# Sequence variants of a two-helix minibinder against a bacterial N-acetyltransferase

## Sequences and binding site

The target was a bacterial N-acetyltransferase, a member of a family that transfers acetyl groups from acetyl-coenzyme A; the sequence used may be one domain of the protein.

Target sequence: MNENYTIEPLTMSDYPEVYQLWSETEGVGVGPTDSEARVAFYLERNPGMSFVARADGTIIGAVLCGHDGRRGYLHHLAVRPEWRGKGVGQALVEHCLDGLRQVGIARCNIFVYTHNLPGRAFWEHLGWKERSDLIVMSHDV

The starting binder was a 69-residue minibinder that met the target through two helices.

Starting binder sequence: SKLEKRIAKLEEFLERVKADLREAREEAARASGPERERLEREAAAYVRIGKEVTEKIRELKRRLAAAQQ

Computed backbone of the complex, before any changes:
């Protein structure tokens, strides 16, 4: 197995490299909520829940995780192409789920674009279930 | 050298955060009501980010110095 990386808490010191990773990852929708101030706010609201994978000083994977007291959510799971298929994404997800378990959250959700077939396959391989009985309804505030 | 590259990237990021802080403060000074409050919250966030990045740079510089002994 690949023992060349560590899973570490994501902090704002990681932001430039993480933002670059997100920007370069197909299927990750970078938008206004990914600014420095907004990510800092997310991490402050969800301390210790988000992670990076680091190999030789370089971030090779990242994930945002939080909860609203009812359900957990993962956002922006990304792994560098050369590190895919080596368990990095699964390890990031498992750290997030462990964190949610510790605070009593029993279910975690993700949103994946319908056309992102590789992403959907990844989550299905990890045993996540598609909810085809729901849609997302949005309203600006 | 991996530490040196990481430090350099963080120093660049810190300069960006300082610039964002200056801009948020200047805009807040010209704003009022909810817009001023939003800008002041952003400025506070930039201060906290700057402190965190500064401490990380110091930590990495200590590690670099130790590795060069």
């Amino acid at each position: 197995m690949n023992e060349n990386y560590t899973i570490e808490p994501l902090t704002m010191s990681d932001y430039p490299e993480v933002y670059q990773l997100w920007s370069e990852t197909e299927g990750v929708g970078v938008g206004p909520t990914d600014s420095e101030a907004r990510v800092a706010f997310y991490l402050e609201r969800n301390p210790g829940m988000s992670f990076v994978a680091r190999a030789d000083g370089t971030i090779i994977g990242a994930v945002l995780c939080g909860h609203d007291g009812r359900r957990g959510y993962l956002h922006h799971l990304a792994v560098r192409p050369e590190w895919r298929g080596k368990g990095v994404g699964q390890a990031l997800v498992e750290h997030c789920l462990d964190g949610l378990r510790q605070v009593g959250i029993a279910r975690c959700n993700i949103f994946v674009y319908t056309h992102n077939l590789p992403g959907r396959a990844f989550w299905e391989h990890l045993g996540w279930k598609e909810r085809s009985d729901l849609i997302v309804m949005s309203h600006d505030v | 050298s991996k530490l040196e590259k990481r430090i350099a990237k963080l120093e660049e990021f810190l300069e960006r955060v300082k610039a964002d802080l200056r801009e948020a403060r200047e805009e807040a000074a010209r704003a009022s009501g909810p817009e001023r409050e939003r800008l002041e919250r952003e400025a506070a966030a930039y201060v906290r980010i700057g402190k965190e990045v500064t401490e990380k740079i110091r930590e990495l510089k200590r590690r670099l110095a130790a590795a060069q002994q």

All structures and binding effects described here were computed by a prediction model, not measured, and may not reflect real binding.

The modelled site on the target combined two helical stretches, Met12 to Pro16 and Glu36 to Glu44, with nearby Thr11, Arg54, Asp56 and Gly57. It offered a nonpolar surface (Met12, Pro16, Ala37, Ala40, Phe41) beside acidic residues (Glu36, Glu44, Asp56).

On helix 1 of the starting binder, Lys2 formed a salt bridge with target Asp56, Leu10 lay against Ser13, Phe13 contacted Tyr15, Pro16 and Glu36, and Arg16 formed a salt bridge with Glu36. Two binder residues sat near target residues of their own charge: Arg6 near Arg54, and Asp20 near Glu36.

On helix 2, Ala45 and Tyr46 contacted Ala37, Arg48 formed a salt bridge with Glu44, and Ile49 packed among Met12, Glu36 and Ala40. Glu52 hydrogen-bonded to Thr11 and to the backbone of Met12 and Ser13, and Lys56 rested on Ser13.

Each variant below was built on the running best and compared with it.

## R16E

Our model suggests that R16E severely hinders recognition of the target. In the running best, here the starting binder, Arg16 on helix 1 paired with target Glu36. The substitution put a negative side chain where a positive one had been, and the model no longer placed the binder with confidence. Repulsion between two acidic residues is a likely reason. The starting binder remained the running best.

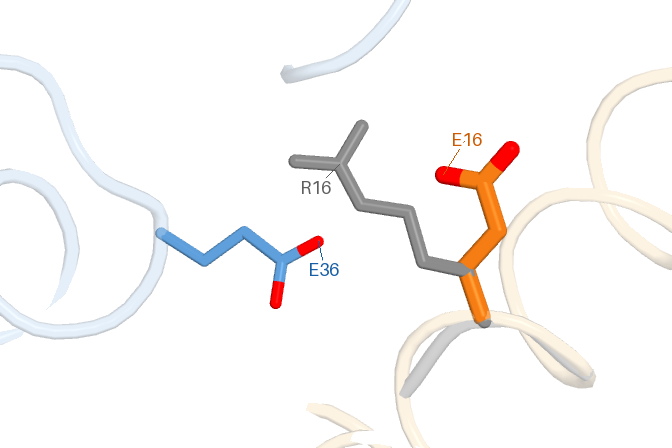
Close-up of R16E, with the old side chain in gray, the new one in orange and target residue Glu36 in blue. Only one of the repeated predictions is pictured each time, with dashes for its possible hydrogen bonds; the text goes by what most predictions agree on, which may be fewer bonds.

## R48N + K56Y

The R48N + K56Y variant showed much reduced predicted binding to the target. Both positions lie on helix 2: Arg48 had formed a salt bridge with target Glu44, and Lys56 had packed against Ser13. Asparagine is uncharged and could not replace the salt bridge, which may have contributed. The model gave no dependable placement, however, and the two substitutions were not separated. The running best was unchanged.

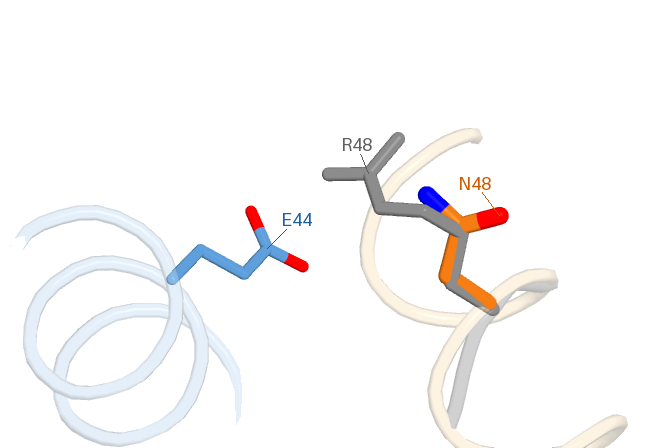
Close-up of R48N, with target residue Glu44 drawn.

## F13R + R16E + E52K

When F13R, R16E and E52K are introduced together into the running best, predicted binding to the target is greatly weakened. Phe13 had covered Tyr15, Pro16 and Glu36 of the target, Arg16 had paired with Glu36, and Glu52 had hydrogen-bonded to Thr11 and to the backbone of Met12 and Ser13. The variant replaced an aromatic side chain with a charged one and reversed two charges, and the predicted complex lost its reliability. Losing several suited contacts at once probably mattered, but no single substitution can be blamed from this result. The running best was kept.

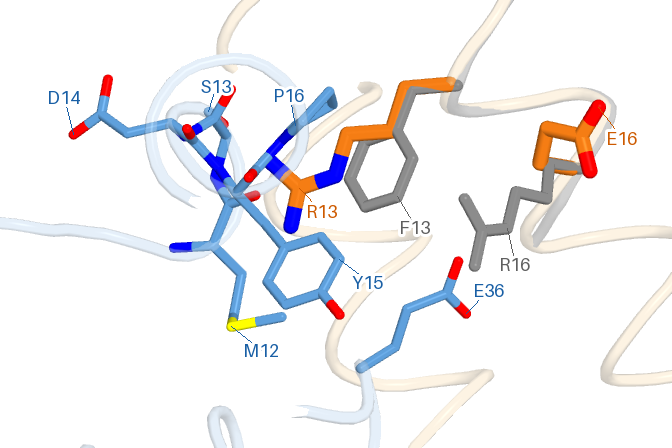
Close-up of F13R and R16E, with target residues Met12, Ser13, Asp14, Tyr15, Pro16 and Glu36 drawn.

## I49A

Adding I49A to the binder should make binding much weaker, according to the model. Ile49 sat on helix 2 against Met12, Glu36 and Ala40 of the target. Alanine is also nonpolar but much smaller, so the likely cost was lost packing. With this single substitution the model could not settle on a trustworthy complex, and the running best stayed in place.

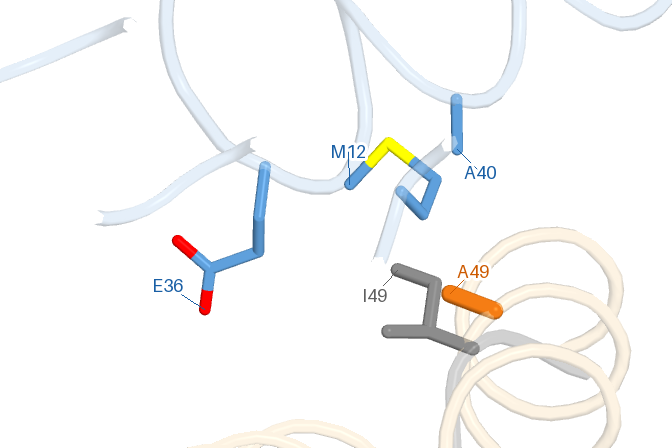
Close-up of I49A, with target residues Met12, Glu36 and Ala40 drawn.

## A45I

Our model suggests that A45I enhances recognition of the target. Residue 45, on helix 2, touched target Ala37 both before and after the change. Isoleucine is larger than alanine and equally nonpolar, so fuller packing on this surface is a reasonable explanation. Elsewhere, binder Tyr46 gained contact with target Glu36, while Arg16 lost its salt bridge to that same residue. The predicted gain therefore came despite a lost charge pairing. A45I was carried forward.

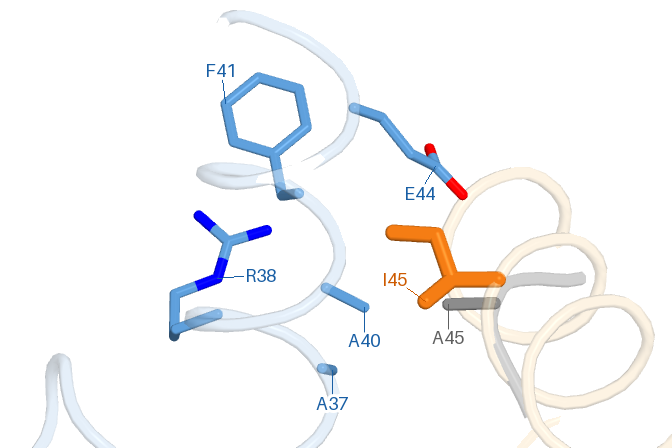
Close-up of A45I, with target residues Ala37, Arg38, Ala40, Phe41 and Glu44 drawn.

## K9I + R16K

The K9I + R16K variant showed improved predicted binding to the target. On helix 1, Lys9 had made only marginal contact with target Gln20, and Arg16 was now only grazing Glu36. After the change, Ile9 packed against Pro16 of the target and Lys16 formed a salt bridge with Glu36. A nonpolar contact and a restored charge pairing could both have helped, but their shares cannot be divided. Both substitutions were carried forward.

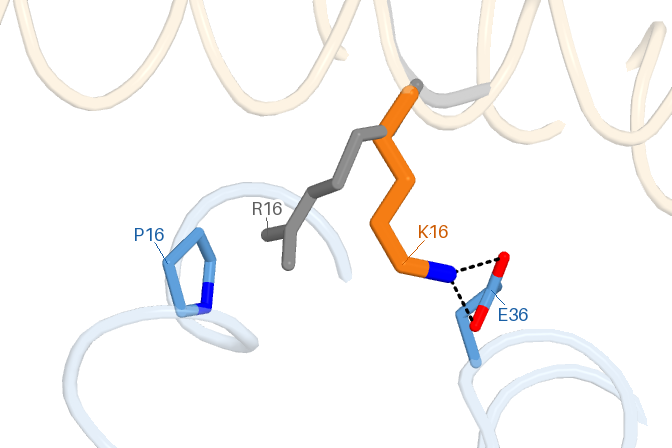
Close-up of R16K, with target residues Pro16 and Glu36 drawn.

## E52V

When E52V is introduced into the running best, predicted binding to the target is greatly weakened. Glu52, on helix 2, had hydrogen-bonded to Thr11 and to the backbone of Met12 and Ser13. Valine's side chain cannot form hydrogen bonds, so losing them may have contributed in this background. The model offered no confident placement from which to check this. The running best was retained.

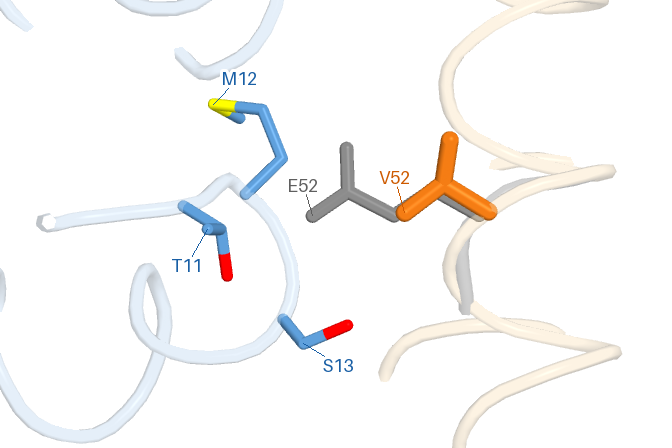
Close-up of E52V, with target residues Thr11, Met12 and Ser13 drawn.

## F13I + K16F + K56I

Adding F13I, K16F and K56I to the binder should make binding much weaker, by the model's estimate. Phe13 had packed among Met12, Tyr15, Pro16 and Glu36 of the target, Lys16 had paired with Glu36, and Lys56 had rested on Ser13. The variant removed an aromatic ring and two positive charges, and the modelled complex became unreliable. Loss of the charge pairing with Glu36 is one plausible factor among the three changes. The running best did not change.

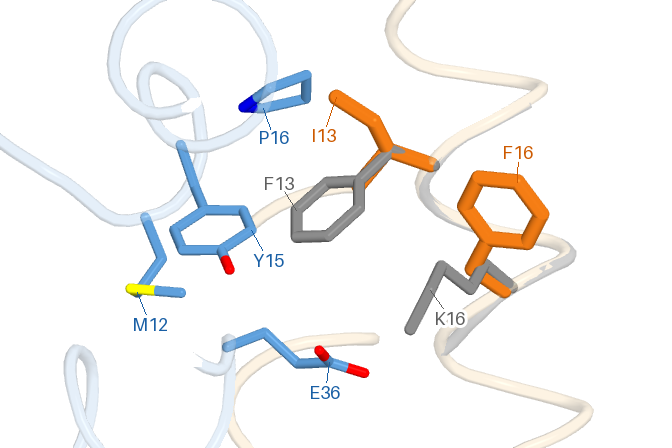
Close-up of F13I and K16F, with target residues Met12, Tyr15, Pro16 and Glu36 drawn.

## D20L

Our model suggests that D20L severely hinders recognition of the target. Asp20, on helix 1, lay near target Glu36, an apparently unfavorable pairing of like charges. Leucine removed that negative charge, yet the model lost confidence in the complex. The contacts do not explain this result. Asp20 was kept in the running best.

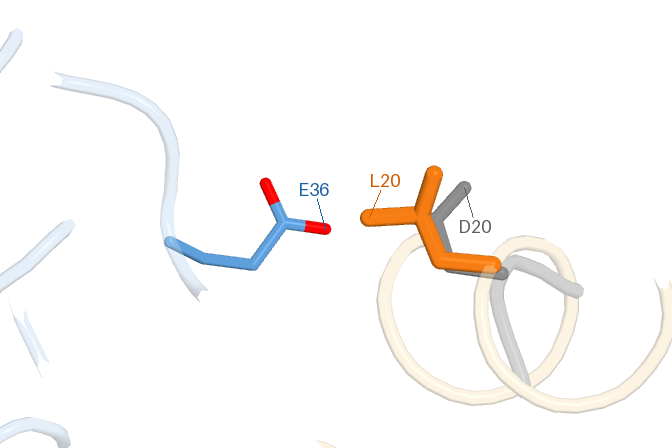
Close-up of D20L, with target residue Glu36 drawn.

## K2I + E52K + K56Q

The K2I + E52K + K56Q variant showed much reduced predicted binding to the target, and the binder settled in a different pose. Lys2 had formed a salt bridge with target Asp56; Ile2 instead touched Gln102. Residue 52 exchanged its hydrogen bonds around Thr11, Met12 and Ser13 for packing of Lys52 on Glu44. Gln56 left Ser13 and made only slight contact with Glu44 and Pro47. Losing the charge pairing at Asp56 may have helped to release the original pose, although the three effects were not separated. The running best stood.

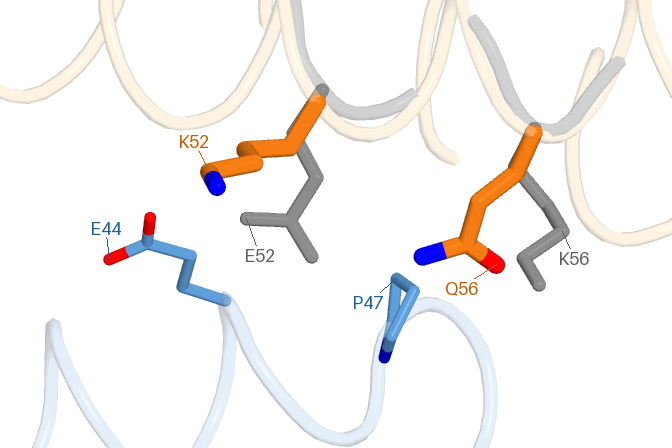
Close-up of E52K and K56Q, with target residues Glu44 and Pro47 drawn.

## D20L + E52V

When D20L and E52V are introduced together into the running best, predicted binding to the target is greatly weakened. Asp20 had sat near target Glu36, and Glu52 had held its hydrogen bonds to Thr11, Met12 and Ser13. Both substitutions exchanged an acidic side chain for a nonpolar one, and no credible placement emerged. Each had also failed alone in the same background, so pairing them brought no predicted rescue. The running best was unaltered.

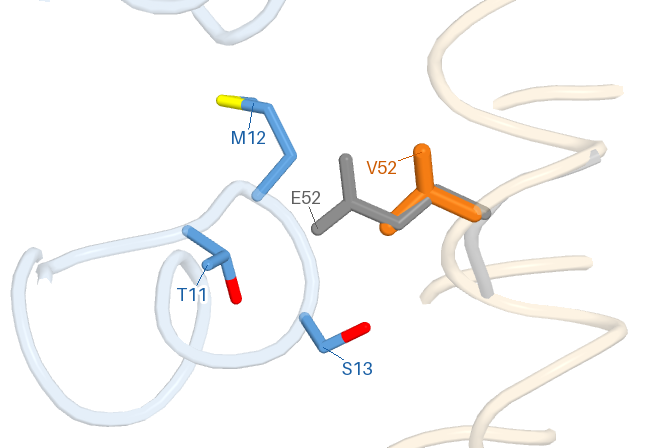
Close-up of E52V, with target residues Thr11, Met12 and Ser13 drawn.

## K2Q + L10F + I45M

Adding K2Q, L10F and I45M to the binder should make binding much weaker, the model indicated. Lys2 had paired with target Asp56, Leu10 had packed on Ser13, and Ile45 had covered Ala37 and Phe41. Glutamine is neutral, so the salt bridge to Asp56 could not persist, a possible part of the loss. The other two changes swapped one nonpolar side chain for another, and their effects remain unknown because the model reached no firm placement. The running best was kept.

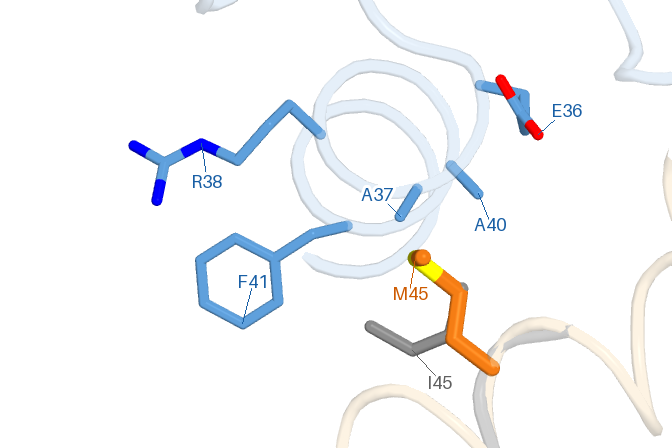
Close-up of I45M, with target residues Glu36, Ala37, Arg38, Ala40 and Phe41 drawn.

## E15V + E52V

Our model suggests that E15V + E52V severely hinders recognition of the target. Glu15, on helix 1, had no steady contact with the target, whereas Glu52 had its hydrogen bonds to Thr11, Met12 and Ser13. The modelled complex was again not dependable. Since E52V had given a similarly large predicted loss alone in this background, it may account for much of the result; any effect of E15V is unresolved. The running best remained.

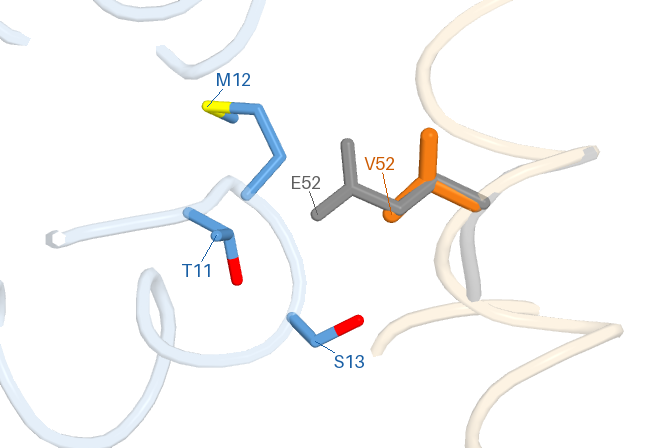
Close-up of E52V, with target residues Thr11, Met12 and Ser13 drawn.

## F13L + K56R

The F13L + K56R variant showed much reduced predicted binding to the target. Phe13 had contacted Met12, Tyr15, Pro16 and Glu36, and Lys56 had packed on Ser13. Leucine is nonpolar but lacks an aromatic ring, while arginine preserves the positive charge of lysine. Loss of the ring is therefore a plausible reason, though the pair was not tested separately and the model found no secure placement. The running best was unchanged.

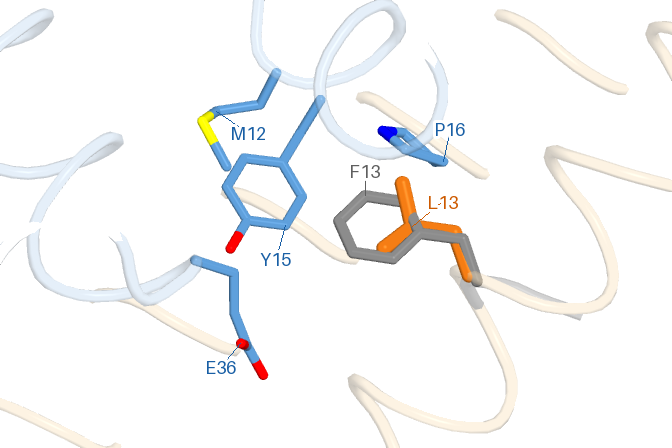
Close-up of F13L, with target residues Met12, Tyr15, Pro16 and Glu36 drawn.

## D20L + R41L + E52V

When D20L, R41L and E52V are introduced together into the running best, predicted binding to the target is improved. Leu20 now packed on target Glu36, removing the earlier clash of like charges. Val52 made only faint contact with Thr11, Met12 and Ser13, so the hydrogen bonds of Glu52 were gone, and Tyr46 lost its contact with Glu36. Residue 41, on helix 2, had no steady target contact before or after. D20L and E52V had failed together without R41L, so the gain depended on adding R41L to them, but the contacts do not show why. All three substitutions were carried forward.

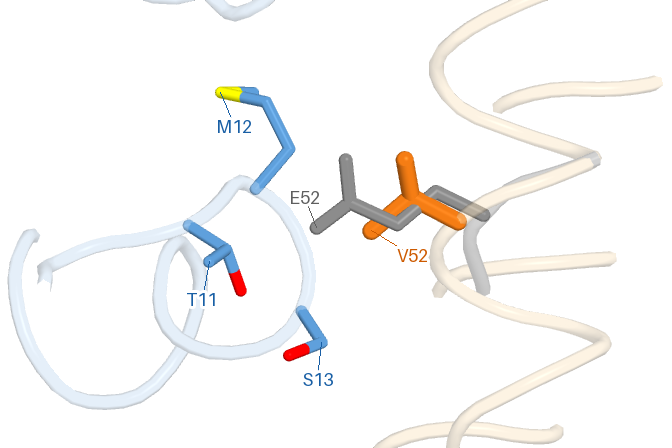
Close-up of E52V, with target residues Thr11, Met12 and Ser13 drawn.

## E37R + I45A

Adding E37R and I45A to the binder should make binding much weaker, as modelled. Residue 37, on helix 2, had no steady contact with the target in either form. Ile45 had packed on Ala37 and Phe41, but Ala45 made no steady contact, and the binder adopted a different pose. The smaller side chain at 45 probably gave up useful packing, though a contribution from E37R cannot be excluded. The running best was retained.

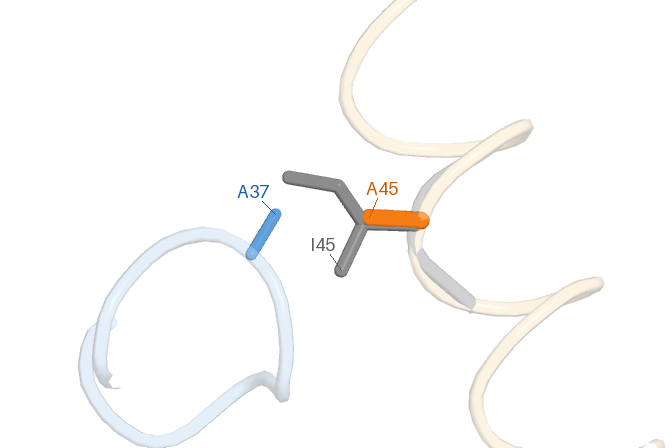
Close-up of I45A, with target residue Ala37 drawn.

## Final design

The overall best was the D20L + R41L + E52V variant, which also carried A45I, K9I and R16K. Its predicted binding was far better than that of the starting binder, and its modelled interface was confident.

Final binder sequence: SKLEKRIAILEEFLEKVKALLREAREEAARASGPERERLELEAAIYVRIGKVVTEKIRELKRRLAAAQQ

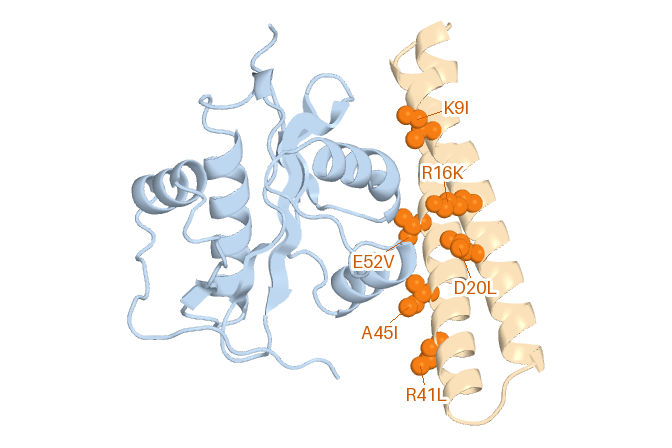
The whole final complex, with the target in pale blue, the binder in pale orange and the side chains that differ from the start as orange spheres.

## What this target wants from a binder

The predictions favored a nonpolar center flanked by positive charges. On helix 2, they favored isoleucine at 49 against Met12, Glu36 and Ala40, where alanine alone was costly. They also favored isoleucine at 45 over alanine, against Ala37 and Phe41; methionine there was tested only alongside other changes.

On helix 1, phenylalanine at 13 suited the surface formed by Met12, Tyr15, Pro16 and Glu36. Arginine, isoleucine and leucine all accompanied large predicted losses there, but always with other substitutions. Isoleucine at 9, against Pro16, and leucine at 10, against Ser13, belonged to the final interface, although neither was tested in isolation.

Opposite the acidic residues, the predictions favored a positive side chain at 16 for Glu36, and glutamate there was clearly unfavorable. Lysine at 2 for Asp56 and arginine at 48 for Glu44 fit the same pattern, with less certainty because their replacements came in combinations. Lysine at 56 was also kept, but its own importance was not isolated.

Positions 20 and 52 depended on context. Leucine at 20 and valine at 52 were each unfavorable alone, yet were accepted together once leucine also stood at 41. The predictions therefore favor testing such changes in combination, and avoiding acidic side chains facing Glu36, shortened side chains at the nonpolar center, and the assumption that a residue without target contact has no influence.